Reshaping a minibinder against a bacterial pleckstrin homology domain

The surface this binder covers is the exposed edge of a beta sheet and the helix beside it, on a pleckstrin homology domain-containing protein from Bacillota. All structures and binding changes here come from calculation, not experiment.

Target sequence: MQELLVKGEEAVAAYKTIRDSAVFTNKRLIVRDAQGLSGKKVEIYSLPYTSINMWSTENAGKLLDLNAEVELWTRAGHIKVNLRKGIDVRKFDRLIANAILKN

Starting binder, 80 residues: DIEKIIELFKKRFMEAAKKVEKLKGLKVKSLTVVPSKDKPSRLLIILSMGNKTYVFPINPDELNEKDVEASVEEFRKILQ

Here is the predicted structure of the unmutated complex.
């Protein structure tokens, strides 16, 4: 992961997802998405926070349900991220909101 | 003046959300428009629909009716 970061970039949070991972840095959201029948192809989306037009979070309730879907509408396209159970989607939402809205 | 524009945003965005509700069969639970703390010219459109919460930040060039309609069209396109 550190080898992907540029000078002055730090990872600030990382979350396991159903299809791999989502990592917040001080500059961008990095989404790794294992695709294909065997999962051998891994797509990496580099999403500067300024490229995210809108987002949504599933399961606005208080229970830590099994999985929660987060959707991102970005310049790179519509990206769906499924967080593994036990992850507090409200904390994830707070992180993404702070990152996007600080600019 | 700003309060009138925010109410116009609320009205127009709610109308757009209701059209999407009809198309997708999802229930609109609430829609809120609030200025961003750090940048008061930025508005946050917060929509609760179905089991999801959508956050749509917008930066209109001017807080006027023309900018409201442009933002509403963008919102509708993204949601559809």
């Amino acid at each position: 992961m550190q080898e992907l970061l540029v000078k002055g970039e730090e990872a600030v949070a990382a979350y396991k997802t159903i299809r791999d991972s989502a990592v917040f840095t001080n500059k961008r959201l990095i989404v790794r998405d294992a695709q294909g029948l065997s999962g051998k192809k891994v797509e990496i989306y580099s999403l500067p926070y300024t490229s995210i037009n809108m987002w949504s979070t599933e399961n606005a309730g208080k229970l830590l349900d099994l999985n929660a879907e987060v959707e991102l509408w970005t310049r790179a396209g519509h990206i769906k991220v499924n967080l593994r159970k036990g992850i507090d989607v409200r904390k994830f939402d707070r992180l993404i909101a702070n990152a996007i809205l600080k600019n | 003046d700003i309060e009138k524009i925010i109410e116009l945003f609320k009205k127009r965005f709610m109308e757009a959300a209701k059209k999407v509700e009809k198309l997708k069969g999802l229930k609109v639970k609430s829609l809120t428009v609030v200025p961003s703390k750090d940048k008061p010219s930025r508005l946050l459109i917060i929509l609760s629909m179905g089991n999801k919460t959508y956050v749509f930040p917008i930066n209109p060039d001017e807080l006027n009716e023309k900018d409201v309609e442009a933002s509403v069209e963008e919102f509708r396109k993204i949601l559809q």

The binder lays its third strand along the target's strand from Asn53 to Glu58. Its second strand reaches Leu101 on the target's helix, and its second helix covers target Met54. Each step alters the best binder so far, the incumbent. Residues belong to the binder unless marked as the target's.

Q: Arg42, on the second strand, rests against target Leu101 and hydrogen bonds to the backbone of target Leu101 and Asn103. What does R42W do?

A: It is predicted to weaken binding sharply, and no reliable complex emerges. Tryptophan probably cannot reproduce arginine's hydrogen bonds to the carbonyls at the helix end.

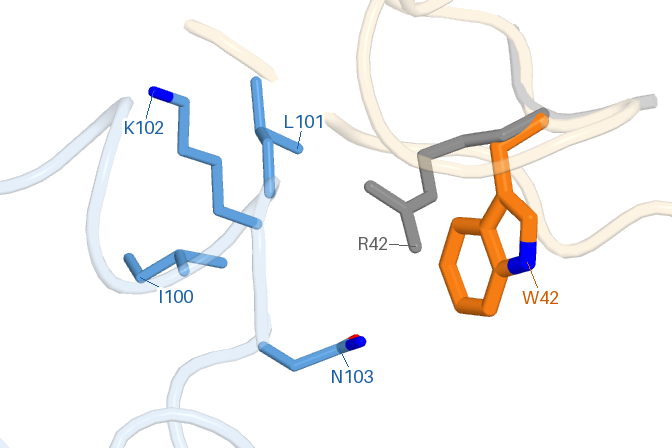
R42W near target Leu101 and Asn103, with the old side chain gray, the new one orange and target residues blue. Dashes in these pictures mark polar contacts in a single prediction; the description keeps to bonds found in a majority of the models.

Q: How does R42F, a smaller ring at the same helix end, compare?

A: This too is a far poorer predicted binder, with no dependable placement. Both results suggest that hydrophobic bulk cannot replace a flexible, positive hydrogen bond donor here.

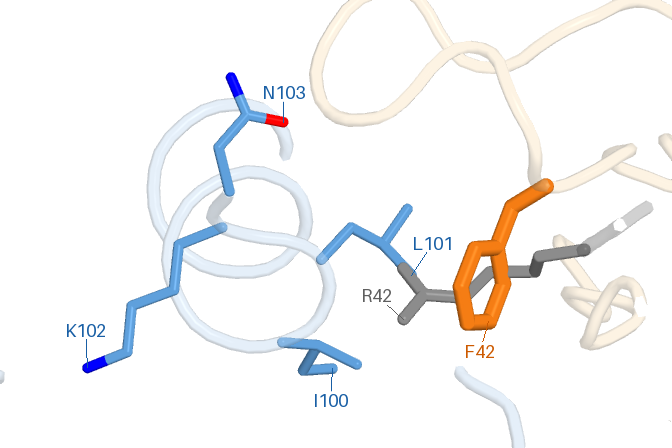
R42F beside target Ile100 to Asn103.

Q: Lys52, on the third strand, touches target Thr57 and Glu58 and forms salt bridges with target Glu69 and Glu71. What about K52L?

A: The predicted effect is negative. Leucine still touches target Glu58, and Pro57 gains contacts, but the salt bridges vanish. This acidic patch appears to prefer a positive partner.

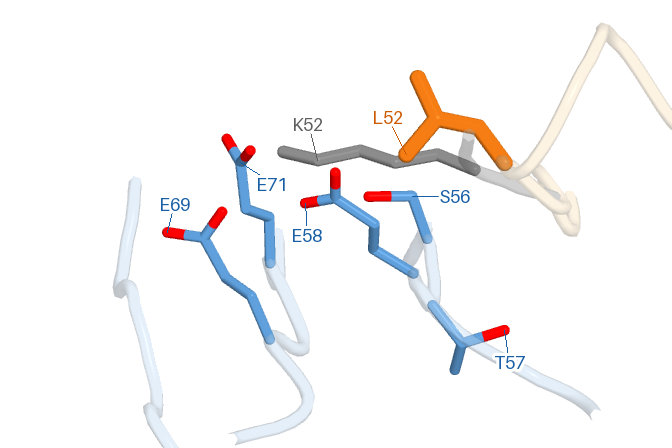
K52L with target Glu58, Glu69 and Glu71.

Q: Tyr54 lies across target Met54, Ser56 and Trp73. What happens with R42W+Y54F, which removes its hydroxyl and again alters the residue at the helix end?

A: The pair is strongly disfavored by the calculation and yields no trustworthy complex. R42W does that alone, so the hydroxyl's value remains unknown.

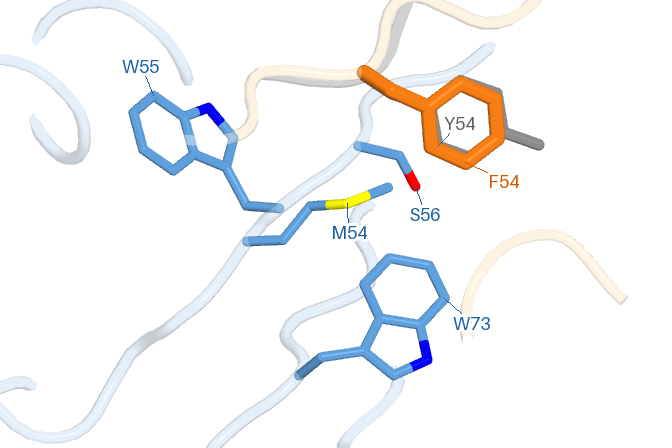
Y54F with target Met54, Ser56 and Trp73.

Q: K52S+T53H replaces the salt-bridging lysine and its neighbor, whose backbone pairs with target Thr57. How does it fare?

A: It is predicted to impair binding. His53 keeps the backbone pairing, while Ser52 only grazes target Thr57 and Glu58. Lost charge is a plausible cause, though histidine's share cannot be separated.

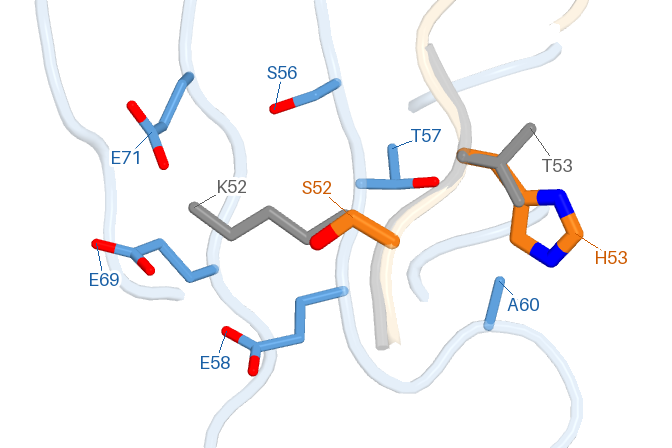
K52S+T53H near target Thr57, Glu58, Glu69 and Glu71.

Q: Pro57 contacts target Trp55 and Leu101, while Ile78, on the second helix, contacts target Met54 and Trp73. What comes of P57L+I78T?

A: Predicted binding is essentially unchanged. Leu57, having the backbone NH that proline lacks, pairs with target Asn53 but leaves target Leu101. Thr78 keeps isoleucine's partners. The substitutions may be neutral or may offset each other.

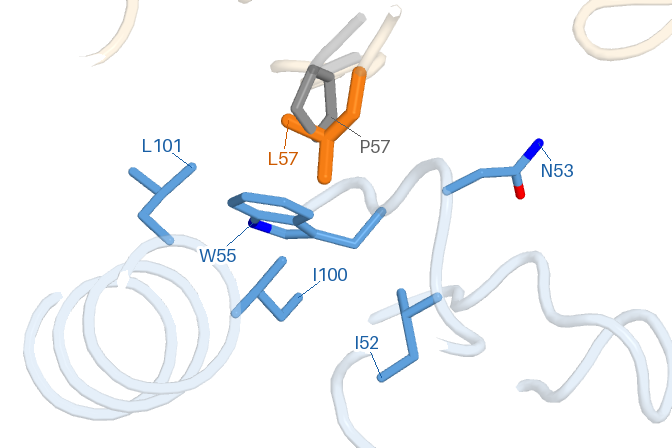
P57L among target Asn53, Trp55 and Leu101.

Q: What if K52D reverses the charge facing target Glu69 and Glu71?

A: The predicted effect is strongly negative, and the binder finds no convincing position. Aspartate probably turns attraction into repulsion, which would explain why it fares worse than leucine.

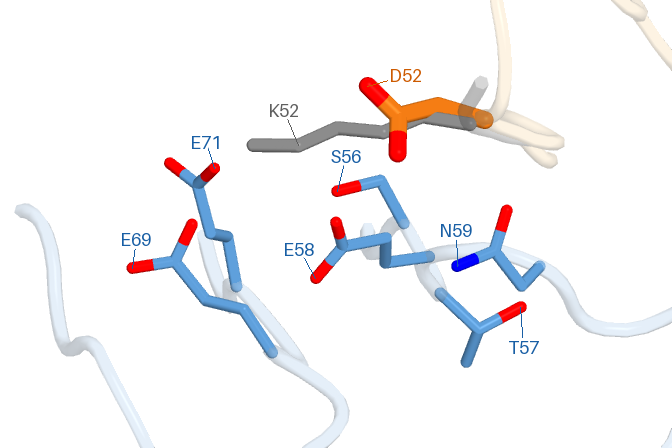
K52D facing target Glu58, Glu69 and Glu71.

Q: Y54R puts arginine where tyrosine covers target Met54, Ser56 and Trp73. What follows?

A: A far poorer predicted binder, whose docking is uncertain. A charged group is probably costly against methionine and tryptophan.

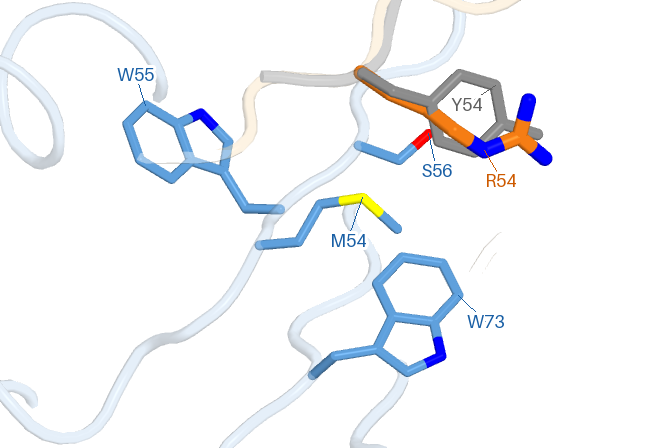
Y54R beside target Met54, Ser56 and Trp73.

Q: And Y54N, placing a small neutral amide on that patch?

A: It is predicted to weaken binding greatly. Asn54 touches target Met54 and hydrogen bonds to target Ser56, but misses target Trp73, and Lys52 loses its bridge to target Glu69. A hydrogen bond seems poor compensation for a broad ring.

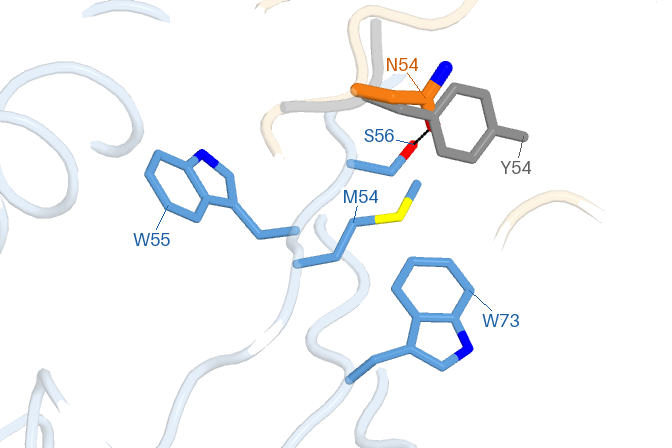
Y54N with target Met54, Ser56 and Trp73.

Q: Val55, mid-strand, pairs its backbone with target Trp55 and leans on that side chain. What does V55T change?

A: It is predicted to strengthen binding and becomes the incumbent. Threonine, branched like valine and suited to strands, keeps the same contacts. Elsewhere, Ser36 engages target Leu101 and Leu44 meets target Ala97, while Arg42 and Lys52 give up some contacts. The binder may settle differently, but the local contacts do not explain the gain.

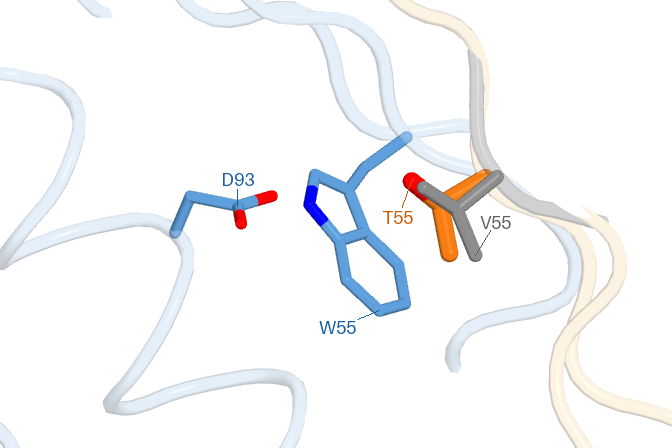
V55T near target Trp55 and Asp93.

Q: Pro57 now touches target Asn53, Trp55 and Ile100. What does P57L do alone?

A: The calculation shows no real preference, so proline stays. Leucine again pairs with the backbone of target Asn53 but gives up target Trp55 and Ile100, perhaps an even trade.

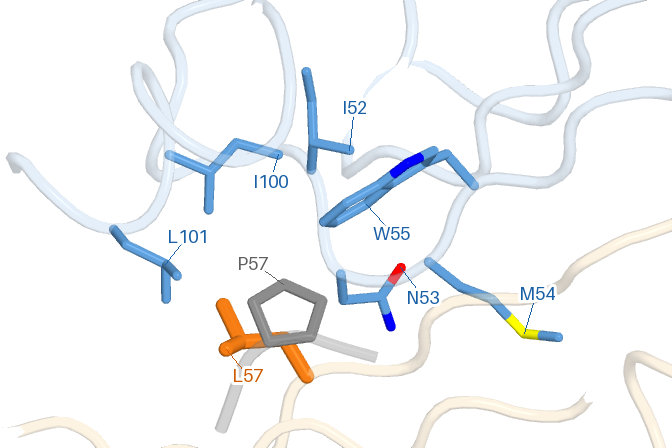
P57L with target Asn53, Trp55 and Ile100.

Q: Leu44, on the second strand, nestles against target Trp55, Ala97 and Leu101. What is the effect of L44E?

A: It is predicted to impair binding severely, leaving no credible complex. Burying a carboxylate among these hydrophobic side chains is the likely penalty.

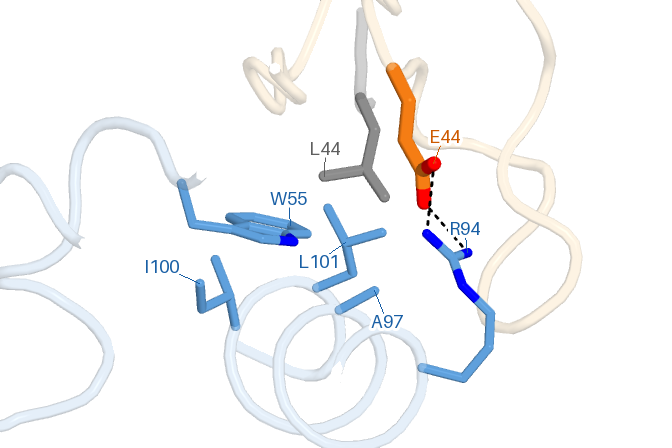
L44E among target Trp55, Ala97 and Leu101.

Q: Loop residue Asn51 pairs its backbone with target Asn59, as Thr53 does with target Thr57. How does N51K+T53D turn out?

A: The calculation strongly disfavors it. Both pairings survive and Asp53 adds a hydrogen bond to target Asn59, though Ser36 loses target Leu101. The contacts offer no clear explanation, and neither substitution can be singled out.

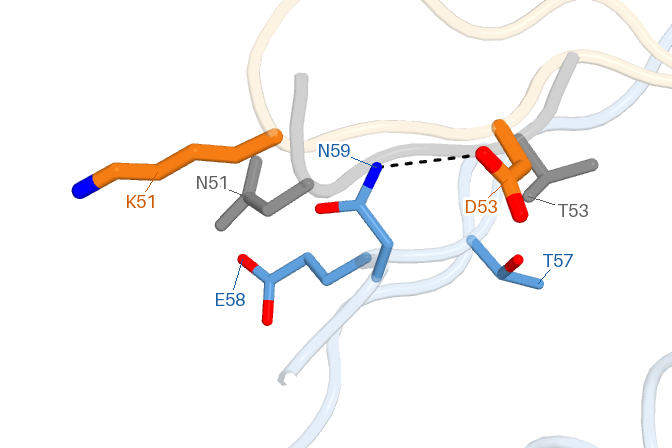
N51K+T53D along target Thr57, Glu58 and Asn59.

Q: Asp38, in a loop, has no lasting target contact, and Ile78 sits on target Met54 and Trp73. What about D38T+I78L?

A: The predicted effect is positive, and both substitutions enter the incumbent. Thr38 brushes target Leu101, Leu78 adds target Asn53, Tyr54 gains contact with target Trp73, and Lys52 regains target Glu69. Leucine may fit better, or losing a negative charge near the helix end may help; this step cannot tell which.

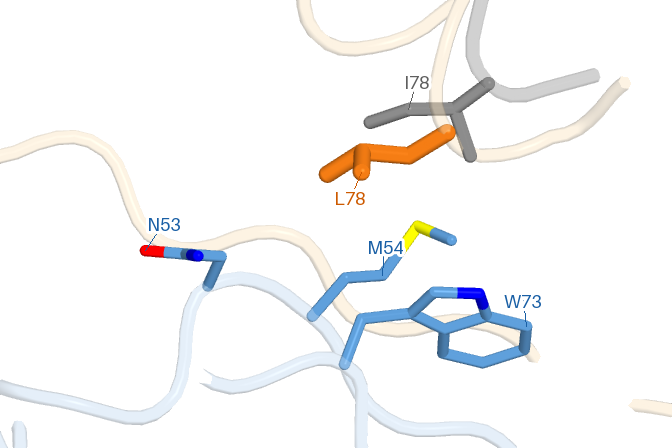
I78L near target Asn53, Met54 and Trp73, with the old binder laid onto the new pose.

Q: Tyr54 and Leu78 both cover target Met54 and Trp73. What results from Y54L+L78G?

A: The design is a much poorer predicted binder. Leu54 touches only target Ser56, and Gly78 scarcely reaches target Trp73. Uncovering the patch probably hurts, and glycine may loosen the helix, but the effects are entangled.

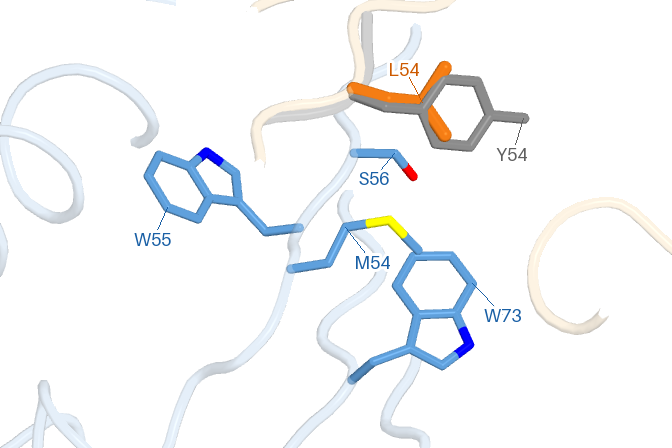
Y54L with target Met54, Ser56 and Trp73.

Q: Phe56, on the third strand, also rests on target Met54. What does adding a hydroxyl through F56Y do?

A: The predicted effect is negligible, and phenylalanine stays. Tyrosine keeps the contact and its hydroxyl finds no target partner, so the shared ring probably does the work.

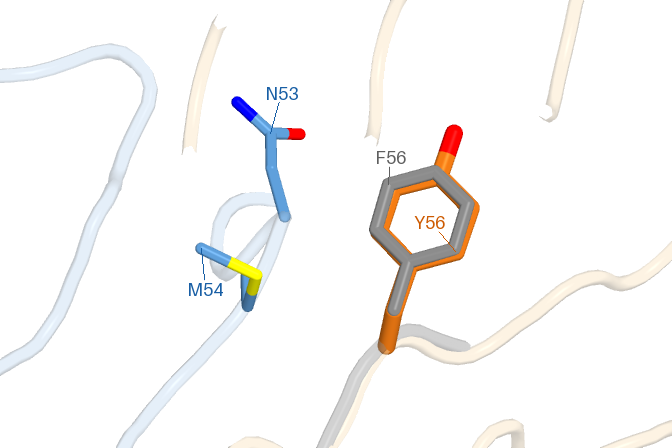
F56Y beside target Asn53 and Met54.

Q: The binder's own Asn59, in the loop after the third strand, makes no consistent target contact. What happens with N59F?

A: It is predicted to improve binding and is kept. Phe59 settles against target Thr50 and Ile100, probably extending the hydrophobic interface. Lys37 and Thr38 also gain hydrogen bonds to target Asn103 and Lys102, respectively, while Arg42 loses its bonds to target Leu101 and Asn103.

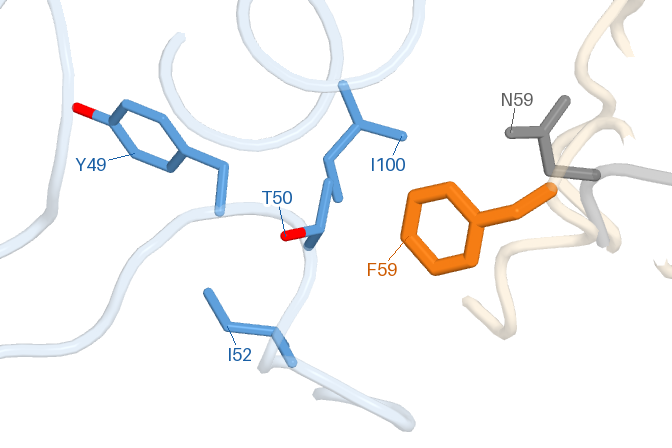
N59F among target Tyr49, Thr50, Ile52 and Ile100.

The best design overall carries D38T+V55T+N59F+I78L. It is a far better predicted binder than the start, with a confidently modelled interface.

Final sequence: DIEKIIELFKKRFMEAAKKVEKLKGLKVKSLTVVPSKTKPSRLLIILSMGNKTYTFPIFPDELNEKDVEASVEEFRKLLQ

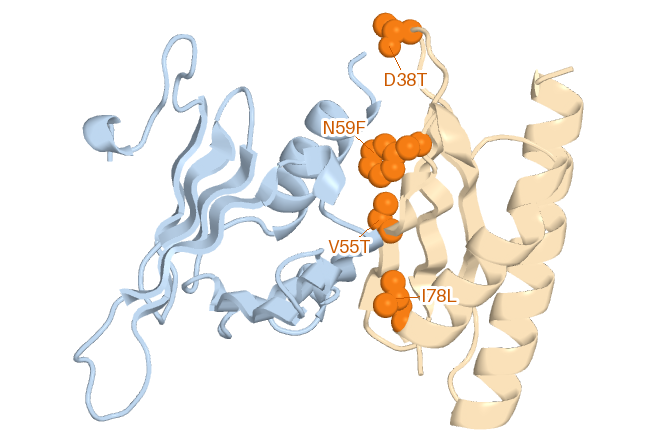
The final complex, with the target pale blue, the binder pale orange and the substituted side chains as orange spheres.

The predictions favor a binder that pairs its backbone with target Trp55, Thr57 and Asn59, with threonine preferred to valine at binder position 55. On one side of that pairing, target Met54 and Trp73 want broad hydrophobic cover: Tyr54, either ring tested at 56, Phe75, Leu78 and Leu79. On the other, target Trp55 and the helix suit nonpolar Leu44 and Phe59, with proline or leucine at 57. Positive side chains are favored at the margins, Lys52 by target Glu71 and Arg42 at the helix end.

The calculations argue against tryptophan or phenylalanine at 42, acids at 44 or 52, an uncharged residue at 52, and arginine or asparagine at 54. They also warn against shrinking 54 and 78 together, or combining lysine at 51 with aspartate at 53.